# Mutating a minibinder against ribosomal RNA methyltransferase H

The target is ribosomal RNA large subunit methyltransferase H from Bacillota, possibly a single domain of it: MINVTLIAVGKLKEKYLRDAVAEYFKRLGAFCKINIIEIDEEKVGDNPSRAQIDNVLEKEGQRIIKKIPKSSSIITLCIEGKEYSSPDFSHLLDNISMTSSSVCFIIGGSFGLSNEVKGLSNYKLSFGKMTLPHQLARVVLLEQVYRAFSISNNSKYHK

The starting design is a 64-residue minibinder: SLVDRFDEEDLAMLRVLAPMFGRQAEEDGRPDPKLVKIFAKGFGLTPDEFIEVQEELQRQMAAQ

Folding the sequences together gives this model.
């Protein structure tokens, strides 16, 4: 059974988002050993400068790096990443499972991820050019991971 | 129309959720009942109303 770690920056503000994540966590337990690590978002005022944004990203990045499981295949969620169809994403995870016991997904906060964190990734994943509210990214990712495992187990979930 | 109950922030969230949980979540033509219930409650809707909103938003997106 593969280990799946999700590192996500920020708290889910809405109960329905927390309930959705809990439901996916329960479902994914049938396919993998799932662990969700929530990183505190670095606070910054309104209309931050580029320098303030870079400082936020650096601080969040150091918190993220400390939590990455050793010998993980690292997948960052970022706009410049590759868009996968559900079957292609399932194939990616199957291939990773053949060569690694651990995959680590990383989702940044409101400003994304530092270049240092992105530089650690083995794969970069995108959900398209539209910016998702970061509150939803975690839910969308968990749905796509669940769908990918369902495809690998010949479930009708994707049908 | 139920869609008219929601401000643009809520509609932006619903537009992301619609393709994930509407017809794509259907098994034998039915949406995933547990996830639909969770999201419907979050928007103050019954599960049937949530599906109606998702179908309307999908129609609007397909027309554009």
């Amino acid at each position: 059974m593969i280990n799946v770690t999700l590192i996500a920056v920020g708290k889910l503000k809405e109960k329905y988002l927390r309930d959705a994540v809990a439901e996916y966590f329960k479902r994914l337990g049938a396919f993998c050993k799932i662990n969700i690590i929530e990183i505190d978002e670095e606070k910054v005022g309104d209309n931050p400068s580029r320098a303030q944004i870079d400082n936020v990203l650096e601080k969040e990045g150091q918190r993220i790096i400390k939590k990455i499981p050793k010998s993980s295949s690292i997948i960052t969620l970022c706009i410049e990443g590759k868009e996968y169809s559900s079957p292609d994403f399932s194939h990616l995870l199957d291939n990773i499972s053949m060569t690694s016991s651990s995959v680590c997904f990383i989702i940044g906060g409101s400003f994304g991820l530092s270049n240092e964190v992105k530089g650690l990734s083995n794969y970069k994943l995108s959900f398209g050019k539209m910016t998702l509210p970061h509150q939803l990214a975690r839910v969308v990712l968990l749905e796509q991971v669940y769908r990918a495992f369902s495809i690998s187990n010949n479930s009708k979930y994707h049908k | 129309s139920l869609v008219d109950r929601f401000d643009e922030e809520d509609l932006a969230m619903l537009r992301v959720l619609a393709p994930m949980f509407g017809r794509q979540a259907e098994e034998d033509g039915r949406p995933d009942p547990k996830l639909v219930k969770i999201f419907a409650k979050g928007f103050g809707l019954t599960p049937d109303e949530f599906i109606e909103v998702q179908e309307e938003l999908q129609r609007q997106m397909a027309a554009q």

The site has two main parts. One target helix presents Tyr16, Ala20 and Tyr24 alongside charged Asp19, Glu23, Lys26 and Arg27. A neighboring loop and helix supply a nonpolar patch of Leu132, Pro133, Leu136 and Val140, bordered by Glu143 and Arg147.

At the start, the binder's first helix lays Met13, Val16 and Met20 on that patch. Its second helix meets the Tyr16 helix through Lys34, Leu35, Ile38, Phe39 and Phe43, joined by Asp32 from the connecting loop.

All structures here are models, and the effects on binding are computed estimates that no experiment has tested. Each mutant is made from the running best, initially the starting design, and compared with it. Mutations are discarded unless described as kept.

## Mutant 1: V16L and D32Y

Binder Val16 rests against target Leu132 and Leu136, while binder Asp32 forms a salt bridge with target Arg27. The mutations lengthen the first side chain and make the second a neutral aromatic.

The pair is predicted to be very harmful, and the model finds no reliable placement for the binder. Crowding at the patch or loss of the charge pair could be responsible.

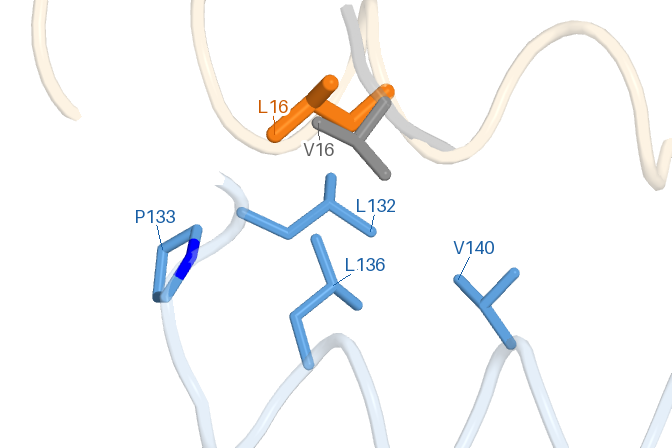
V16L, with the old side chain gray, the new one orange, and target Leu132, Pro133, Leu136 and Val140 blue. Only one of the repeated predictions is pictured each time, with dashes for its possible hydrogen bonds; the text follows the consensus of the predictions, so the two can differ.

## Mutant 2: I38F

Binder Ile38 lies across target Tyr16, Asp19, Ala20 and Glu23. Phenylalanine keeps the position nonpolar and adds a ring.

This mutant is far inferior by the score, with no dependable bound arrangement. The small target Ala20 probably lets the helices approach closely, leaving too little room for a rigid ring.

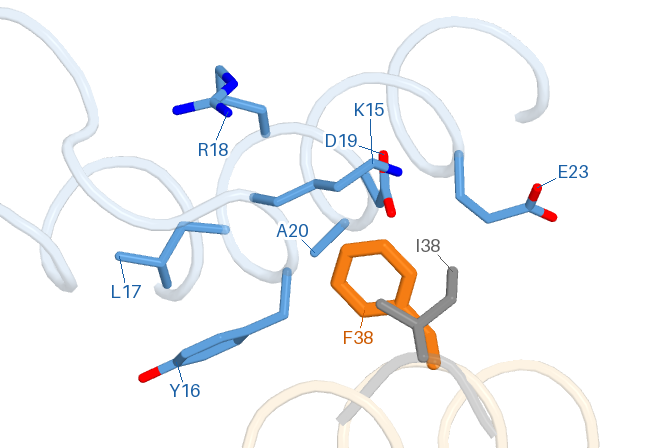
I38F laid onto the earlier design's pose, near target Tyr16, Asp19, Ala20 and Glu23.

## Mutant 3: D32E

Binder Asp32, the loop partner of target Arg27, grows by one methylene group.

The mutation is predicted to be harmless but brings no gain, so aspartate stays. Glutamate preserves the salt bridge and also leans against Arg27, suggesting that either length can deliver the negative charge.

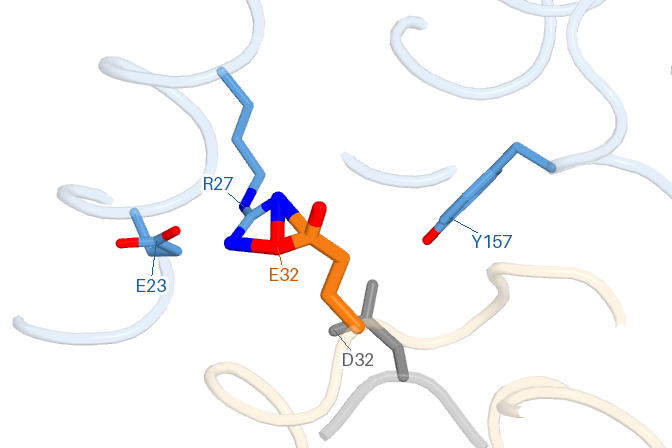
D32E beside target Glu23, Arg27 and Tyr157.

## Mutant 4: D10K

Asp10, in the binder's first helix, has no persistent contact with the target. Lysine reverses its charge.

The mutant is superior by the score, and D10K is kept in the running best. Lysine finds no lasting partner either, so direct contacts do not explain the gain.

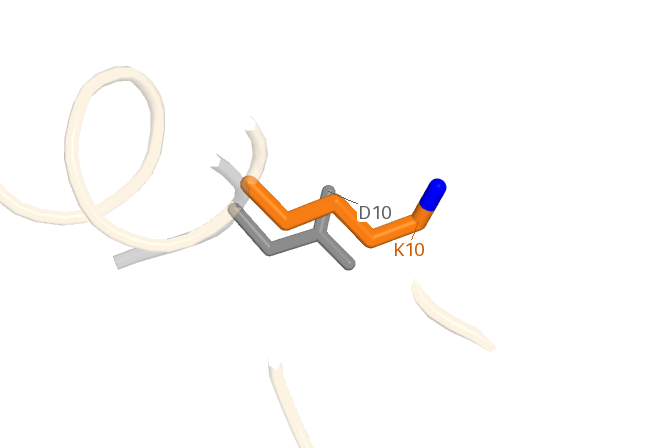
D10K, with no target residue close enough to be drawn.

## Mutant 5: L35I and F39Y

In the binder's second helix, Leu35 touches target Glu23, Tyr24 and Arg27, and Phe39 touches target Tyr16 and Ala20. One mutation moves a branch toward the backbone, and the other adds a hydroxyl.

Together they are predicted to be harmful. Ile35 no longer reaches target Arg27, while Tyr39 retains the ring's partners. Elsewhere, the backbone of binder Glu26 and Asp28 gains hydrogen bonds to target Lys159 and Arg147, respectively. Burying a hydroxyl may be costly, but neither mutation is tested alone.

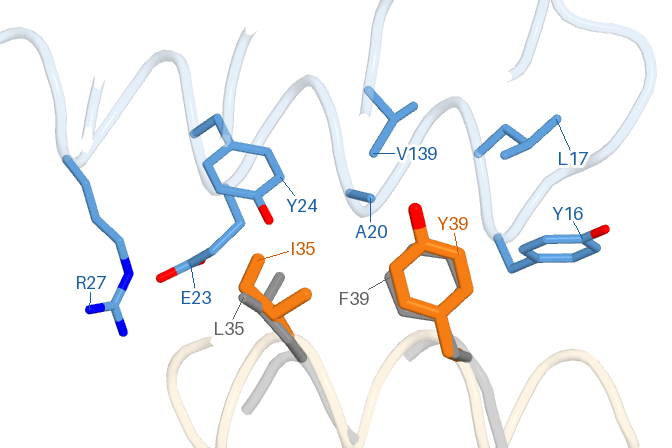
F39Y and L35I facing target Tyr16, Ala20, Glu23, Tyr24 and Arg27.

## Mutant 6: F43I

Binder Phe43, farther along the second helix, sits against target Tyr16. Isoleucine replaces its ring with a shorter, branched group.

By the score, the result is far inferior. Ile43 makes no stable target contact, and binder Ile38 loses touch with target Glu23. Engaging Tyr16 from here seems to require the ring's reach and broad face.

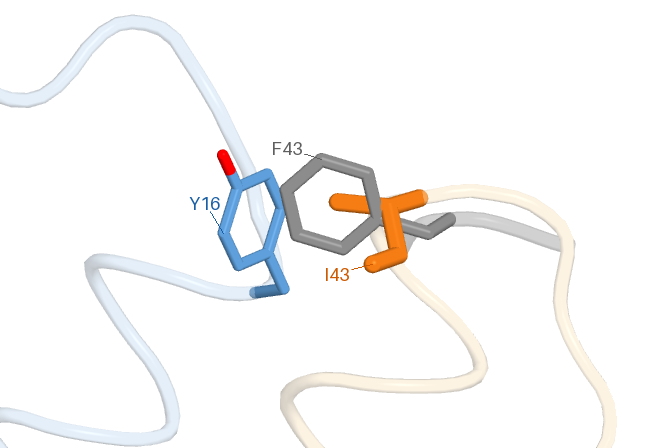
F43I next to target Tyr16.

## Mutant 7: R30K and L35M

Binder Arg30, in the loop, has no regular target partner and becomes lysine. Binder Leu35, against target Glu23, Tyr24 and Arg27, becomes flexible methionine.

The combination is predicted to be helpful, and both mutations are kept. Met35 trades target Arg27 for Ala20, while binder Ile38 releases target Glu23. Binder Arg23 gains a salt bridge to target Glu143, and binder Gln24 a hydrogen bond to target Tyr24. Methionine may let the helices settle differently, although R30K could also contribute.

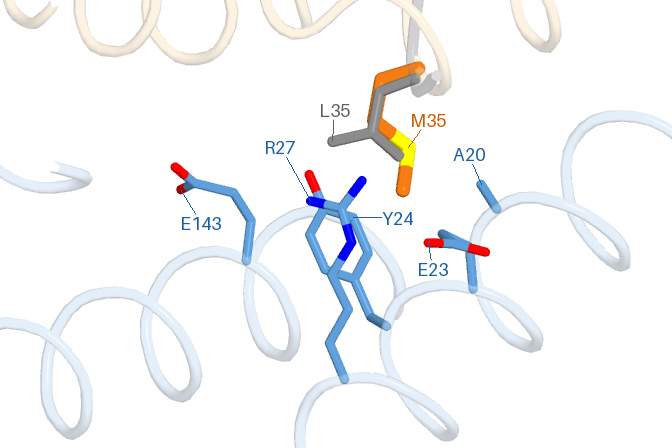
L35M among target Ala20, Glu23, Tyr24, Arg27 and Glu143.

## Mutant 8: E26T

Binder Glu26, late in the first helix, makes no sustained target contact. Threonine is shorter and uncharged.

The mutant is inferior by the score. Thr26 only grazes target Lys156, Tyr157 and Lys159, and binder Arg23 loses its bridge to target Glu143. Threonine suits helices less well than glutamate and may unsettle this segment, while also removing negative charge near the target's lysines.

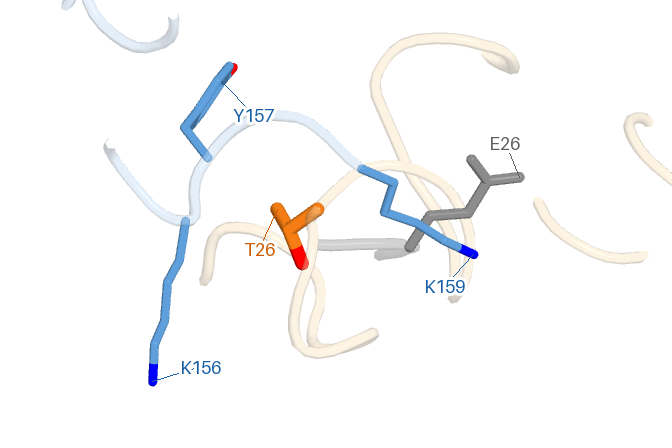
E26T near target Lys156, Tyr157 and Lys159, with the old binder laid onto the new pose.

## Mutant 9: R23K and K34R

Binder Arg23 pairs with target Glu143 and lies against like-charged Arg147. Binder Lys34 pairs with target Glu23, close to target Lys26. Both mutations preserve positive charge.

The exchange is predicted to be strongly harmful. Arg34 maintains its salt bridge, but Lys23 disengages, and binder Gln24 loses its bond to target Tyr24. This points tentatively to position 23, where lysine lacks arginine's broad hydrogen-bonding head.

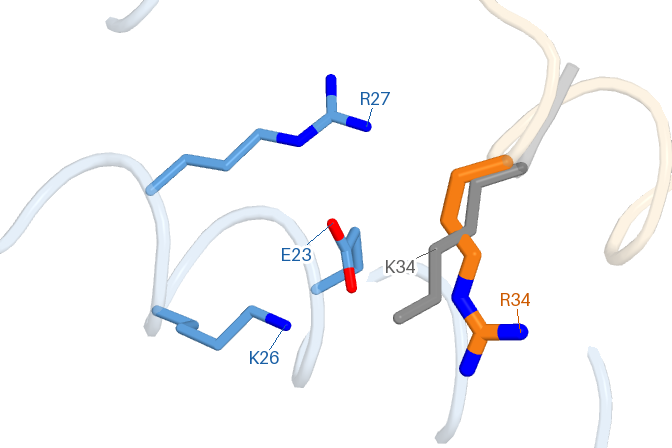
K34R beside target Glu23, Lys26 and Arg27.

## Mutant 10: R23Y and E27W

Aromatics replace binder Arg23, the partner of target Glu143, and binder Glu27. The latter touches target Lys156, Tyr157 and His158, hydrogen bonding to the backbone of the last two.

This mutant is inferior by the score. Neither ring settles on the target, and the bond from binder Gln24 to target Tyr24 disappears. Bulk appears to be a poor substitute for polar interactions at this edge.

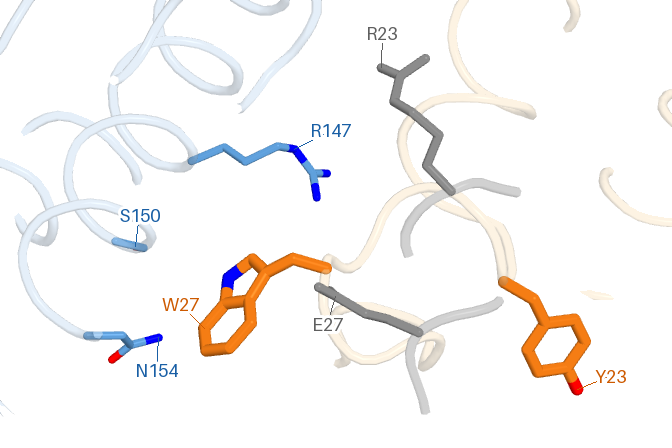
E27W and R23Y near target Arg147, Ser150 and Asn154, with the old binder laid onto the new pose.

## Mutant 11: E26G and I38Q

Binder Glu26, which lacks a stable partner, becomes glycine. Binder Ile38, now resting on target Tyr16, Asp19 and Ala20, becomes glutamine.

These mutations are predicted to be very harmful, and no trustworthy complex emerges. Glycine may loosen the first helix, while glutamine puts a polar amide where nonpolar packing existed. Their effects cannot be separated.

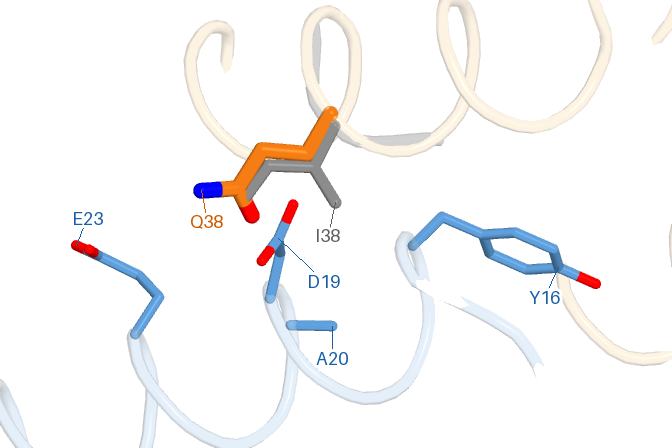
I38Q facing target Tyr16, Asp19, Ala20 and Glu23.

## Mutant 12: M35H

Histidine replaces binder Met35, which fits among target Ala20, Glu23 and Tyr24.

The single mutant is far inferior by the score, and its position on the target is uncertain. A rigid, polar ring probably fits badly in a space that accepts leucine or methionine.

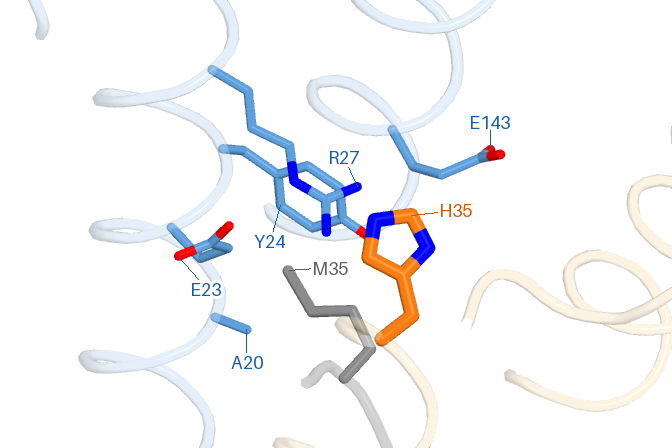
M35H among target Ala20, Glu23, Tyr24, Arg27 and Glu143.

## Mutant 13: M13D and R23K

Binder Met13, against target Leu136, becomes aspartate. Binder Arg23, bridged to target Glu143, becomes lysine.

The pair is predicted to be severely harmful. Asp13 still touches Leu136, placing a charge on a nonpolar surface, which is likely to be costly. However, Lys23 again disengages and binder Gln24 loses its bond to target Tyr24, so the loss cannot be assigned to M13D alone.

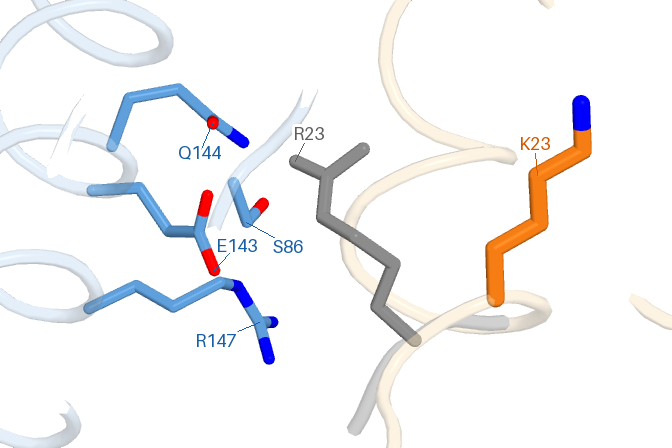
R23K with target Ser86, Glu143, Gln144 and Arg147.

## Mutant 14: R23Y and K37E

Tyrosine replaces binder Arg23 opposite target Glu143. Binder Lys37, a second-helix residue without lasting target contact, reverses charge.

By the score, this mutant is inferior. Neither new residue engages the target. Binder Gln24 loses its bond to target Tyr24, and binder Lys34 its bridge to target Glu23. Glu37, one helical turn away, may compete for Lys34, compounding the loss of arginine.

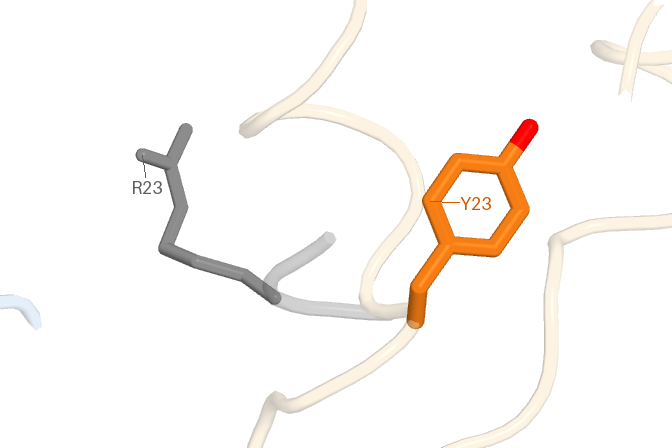
R23Y, with the old binder laid onto the new pose and no target residue near enough to draw.

## Mutant 15: Q24M and I38R

Binder Gln24, hydrogen bonded to target Tyr24 and Tyr157, becomes methionine. Binder Ile38, over target Tyr16, Asp19 and Ala20, becomes arginine.

The mutant is far inferior by the score and cannot be placed with confidence. Methionine cannot reproduce the amide's bonds, and arginine is probably too large and polar for the snug space at position 38.

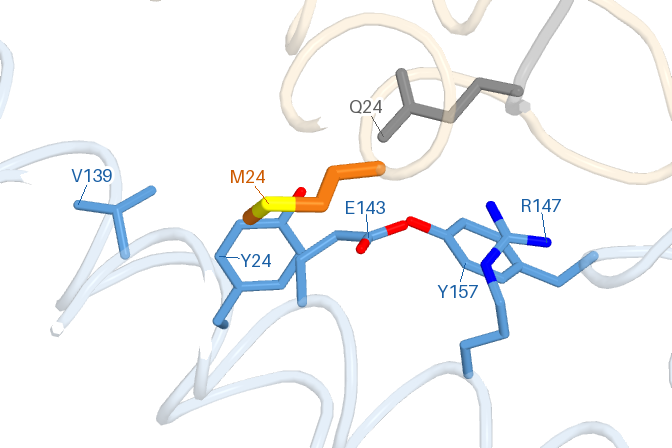
Q24M laid onto the earlier design's pose, near target Tyr24, Glu143, Arg147 and Tyr157.

## Mutant 16: P19L and M35I

Binder Pro19, within the first helix, has no consistent target contact and becomes leucine. Binder Met35, touching target Ala20, Glu23 and Tyr24, becomes isoleucine.

The pair is predicted to be very helpful, and both mutations are kept. Leu19 reaches target Met130, while Ile35 retains target Glu23 and Tyr24. Binder Met13 spreads onto target Tyr16, Leu17 and Pro133, and binder Gln24 now bonds to target Glu143 instead of Tyr24.

Replacing proline restores a backbone hydrogen-bond donor and may seat the helix better. Because Ile35 also appears in the inferior mutant 5, P19L is the likelier cause, though it is never isolated.

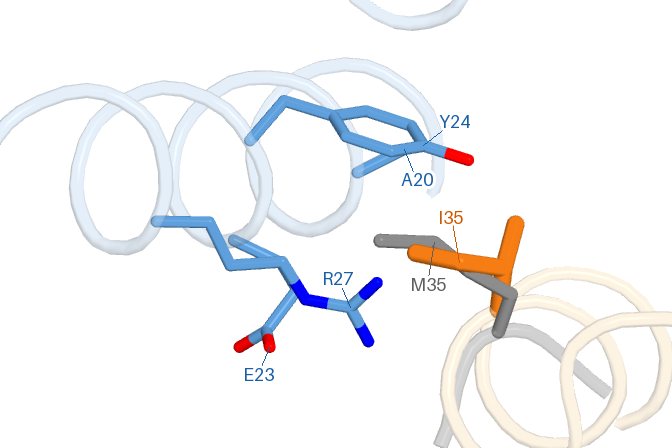
M35I beside target Ala20, Glu23, Tyr24 and Arg27.

## Mutant 17: Q24P and E27T

In the running best, binder Gln24 bonds to target Glu143, and binder Glu27 bonds to target Ser86 and forms a salt bridge with target Arg147. They become proline and threonine.

This mutant is far inferior by the score. Neither replacement holds a target contact, and binder Met13 leaves target Tyr16. Proline probably distorts the helix, while threonine lacks glutamate's charge and reach.

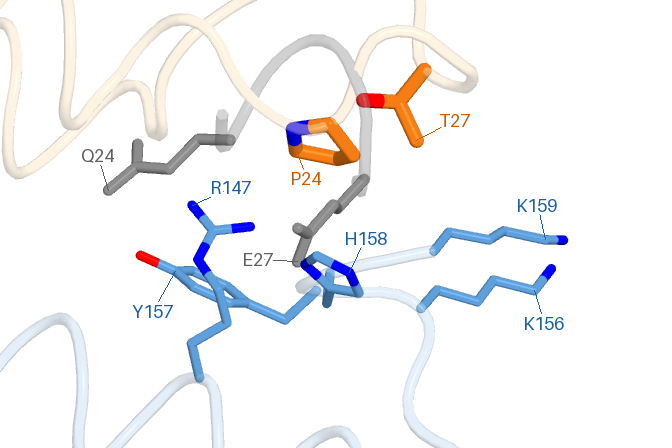
Q24P and E27T near target Arg147 and Lys156 through Lys159, with the old binder laid onto the new pose.

## The final design: D10K, P19L, R30K and L35I

Mutant 16 is the overall best, far superior to the starting design by the score, with a confidently modeled interface.

Its sequence is: SLVDRFDEEKLAMLRVLALMFGRQAEEDGKPDPKIVKIFAKGFGLTPDEFIEVQEELQRQMAAQ

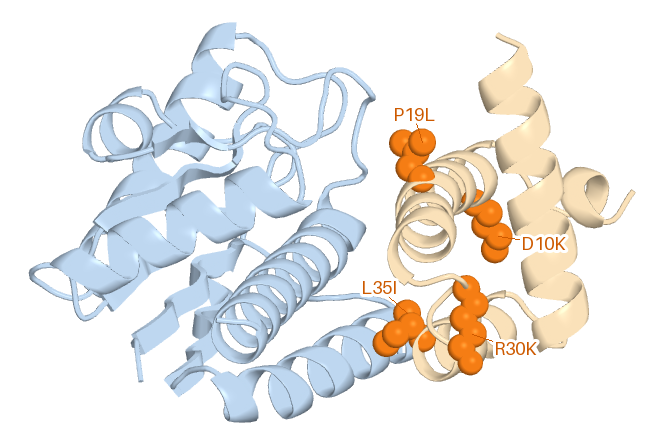
The final complex, with the target pale blue, the binder pale orange, and side chains that differ from the start as orange spheres.

## What this target wants from a binder

The predictions favor nonpolar side chains at binder positions 13, 16, 17 and 19, covering target Met130, Leu132, Pro133 and Leu136, with binder Met20 against target Glu143. On the second helix, they favor Ile38 over target Ala20, and Phe39 and Phe43 against target Tyr16. Binder position 35 accepts leucine, methionine or isoleucine, depending on the accompanying mutations.

Around this core, the models favor complementary polar groups. Binder Gln24 meets target Glu143, binder Glu27 and Asp28 meet target Arg147, an acid at binder position 32 meets target Arg27, and binder Lys34 meets target Glu23. Every mutant replacing binder Arg23 fares worse, although each carries a second mutation and Arg23 is not among the final contacts. Binder Lys10 is favored for reasons the contacts do not reveal.

The clearest changes to avoid, each tested alone, are phenylalanine at binder position 38, histidine at 35, isoleucine at 43 and, less severely, threonine at 26. With less certainty, the paired mutations argue against polar or charged groups at 13 and 38, and against proline within the first helix.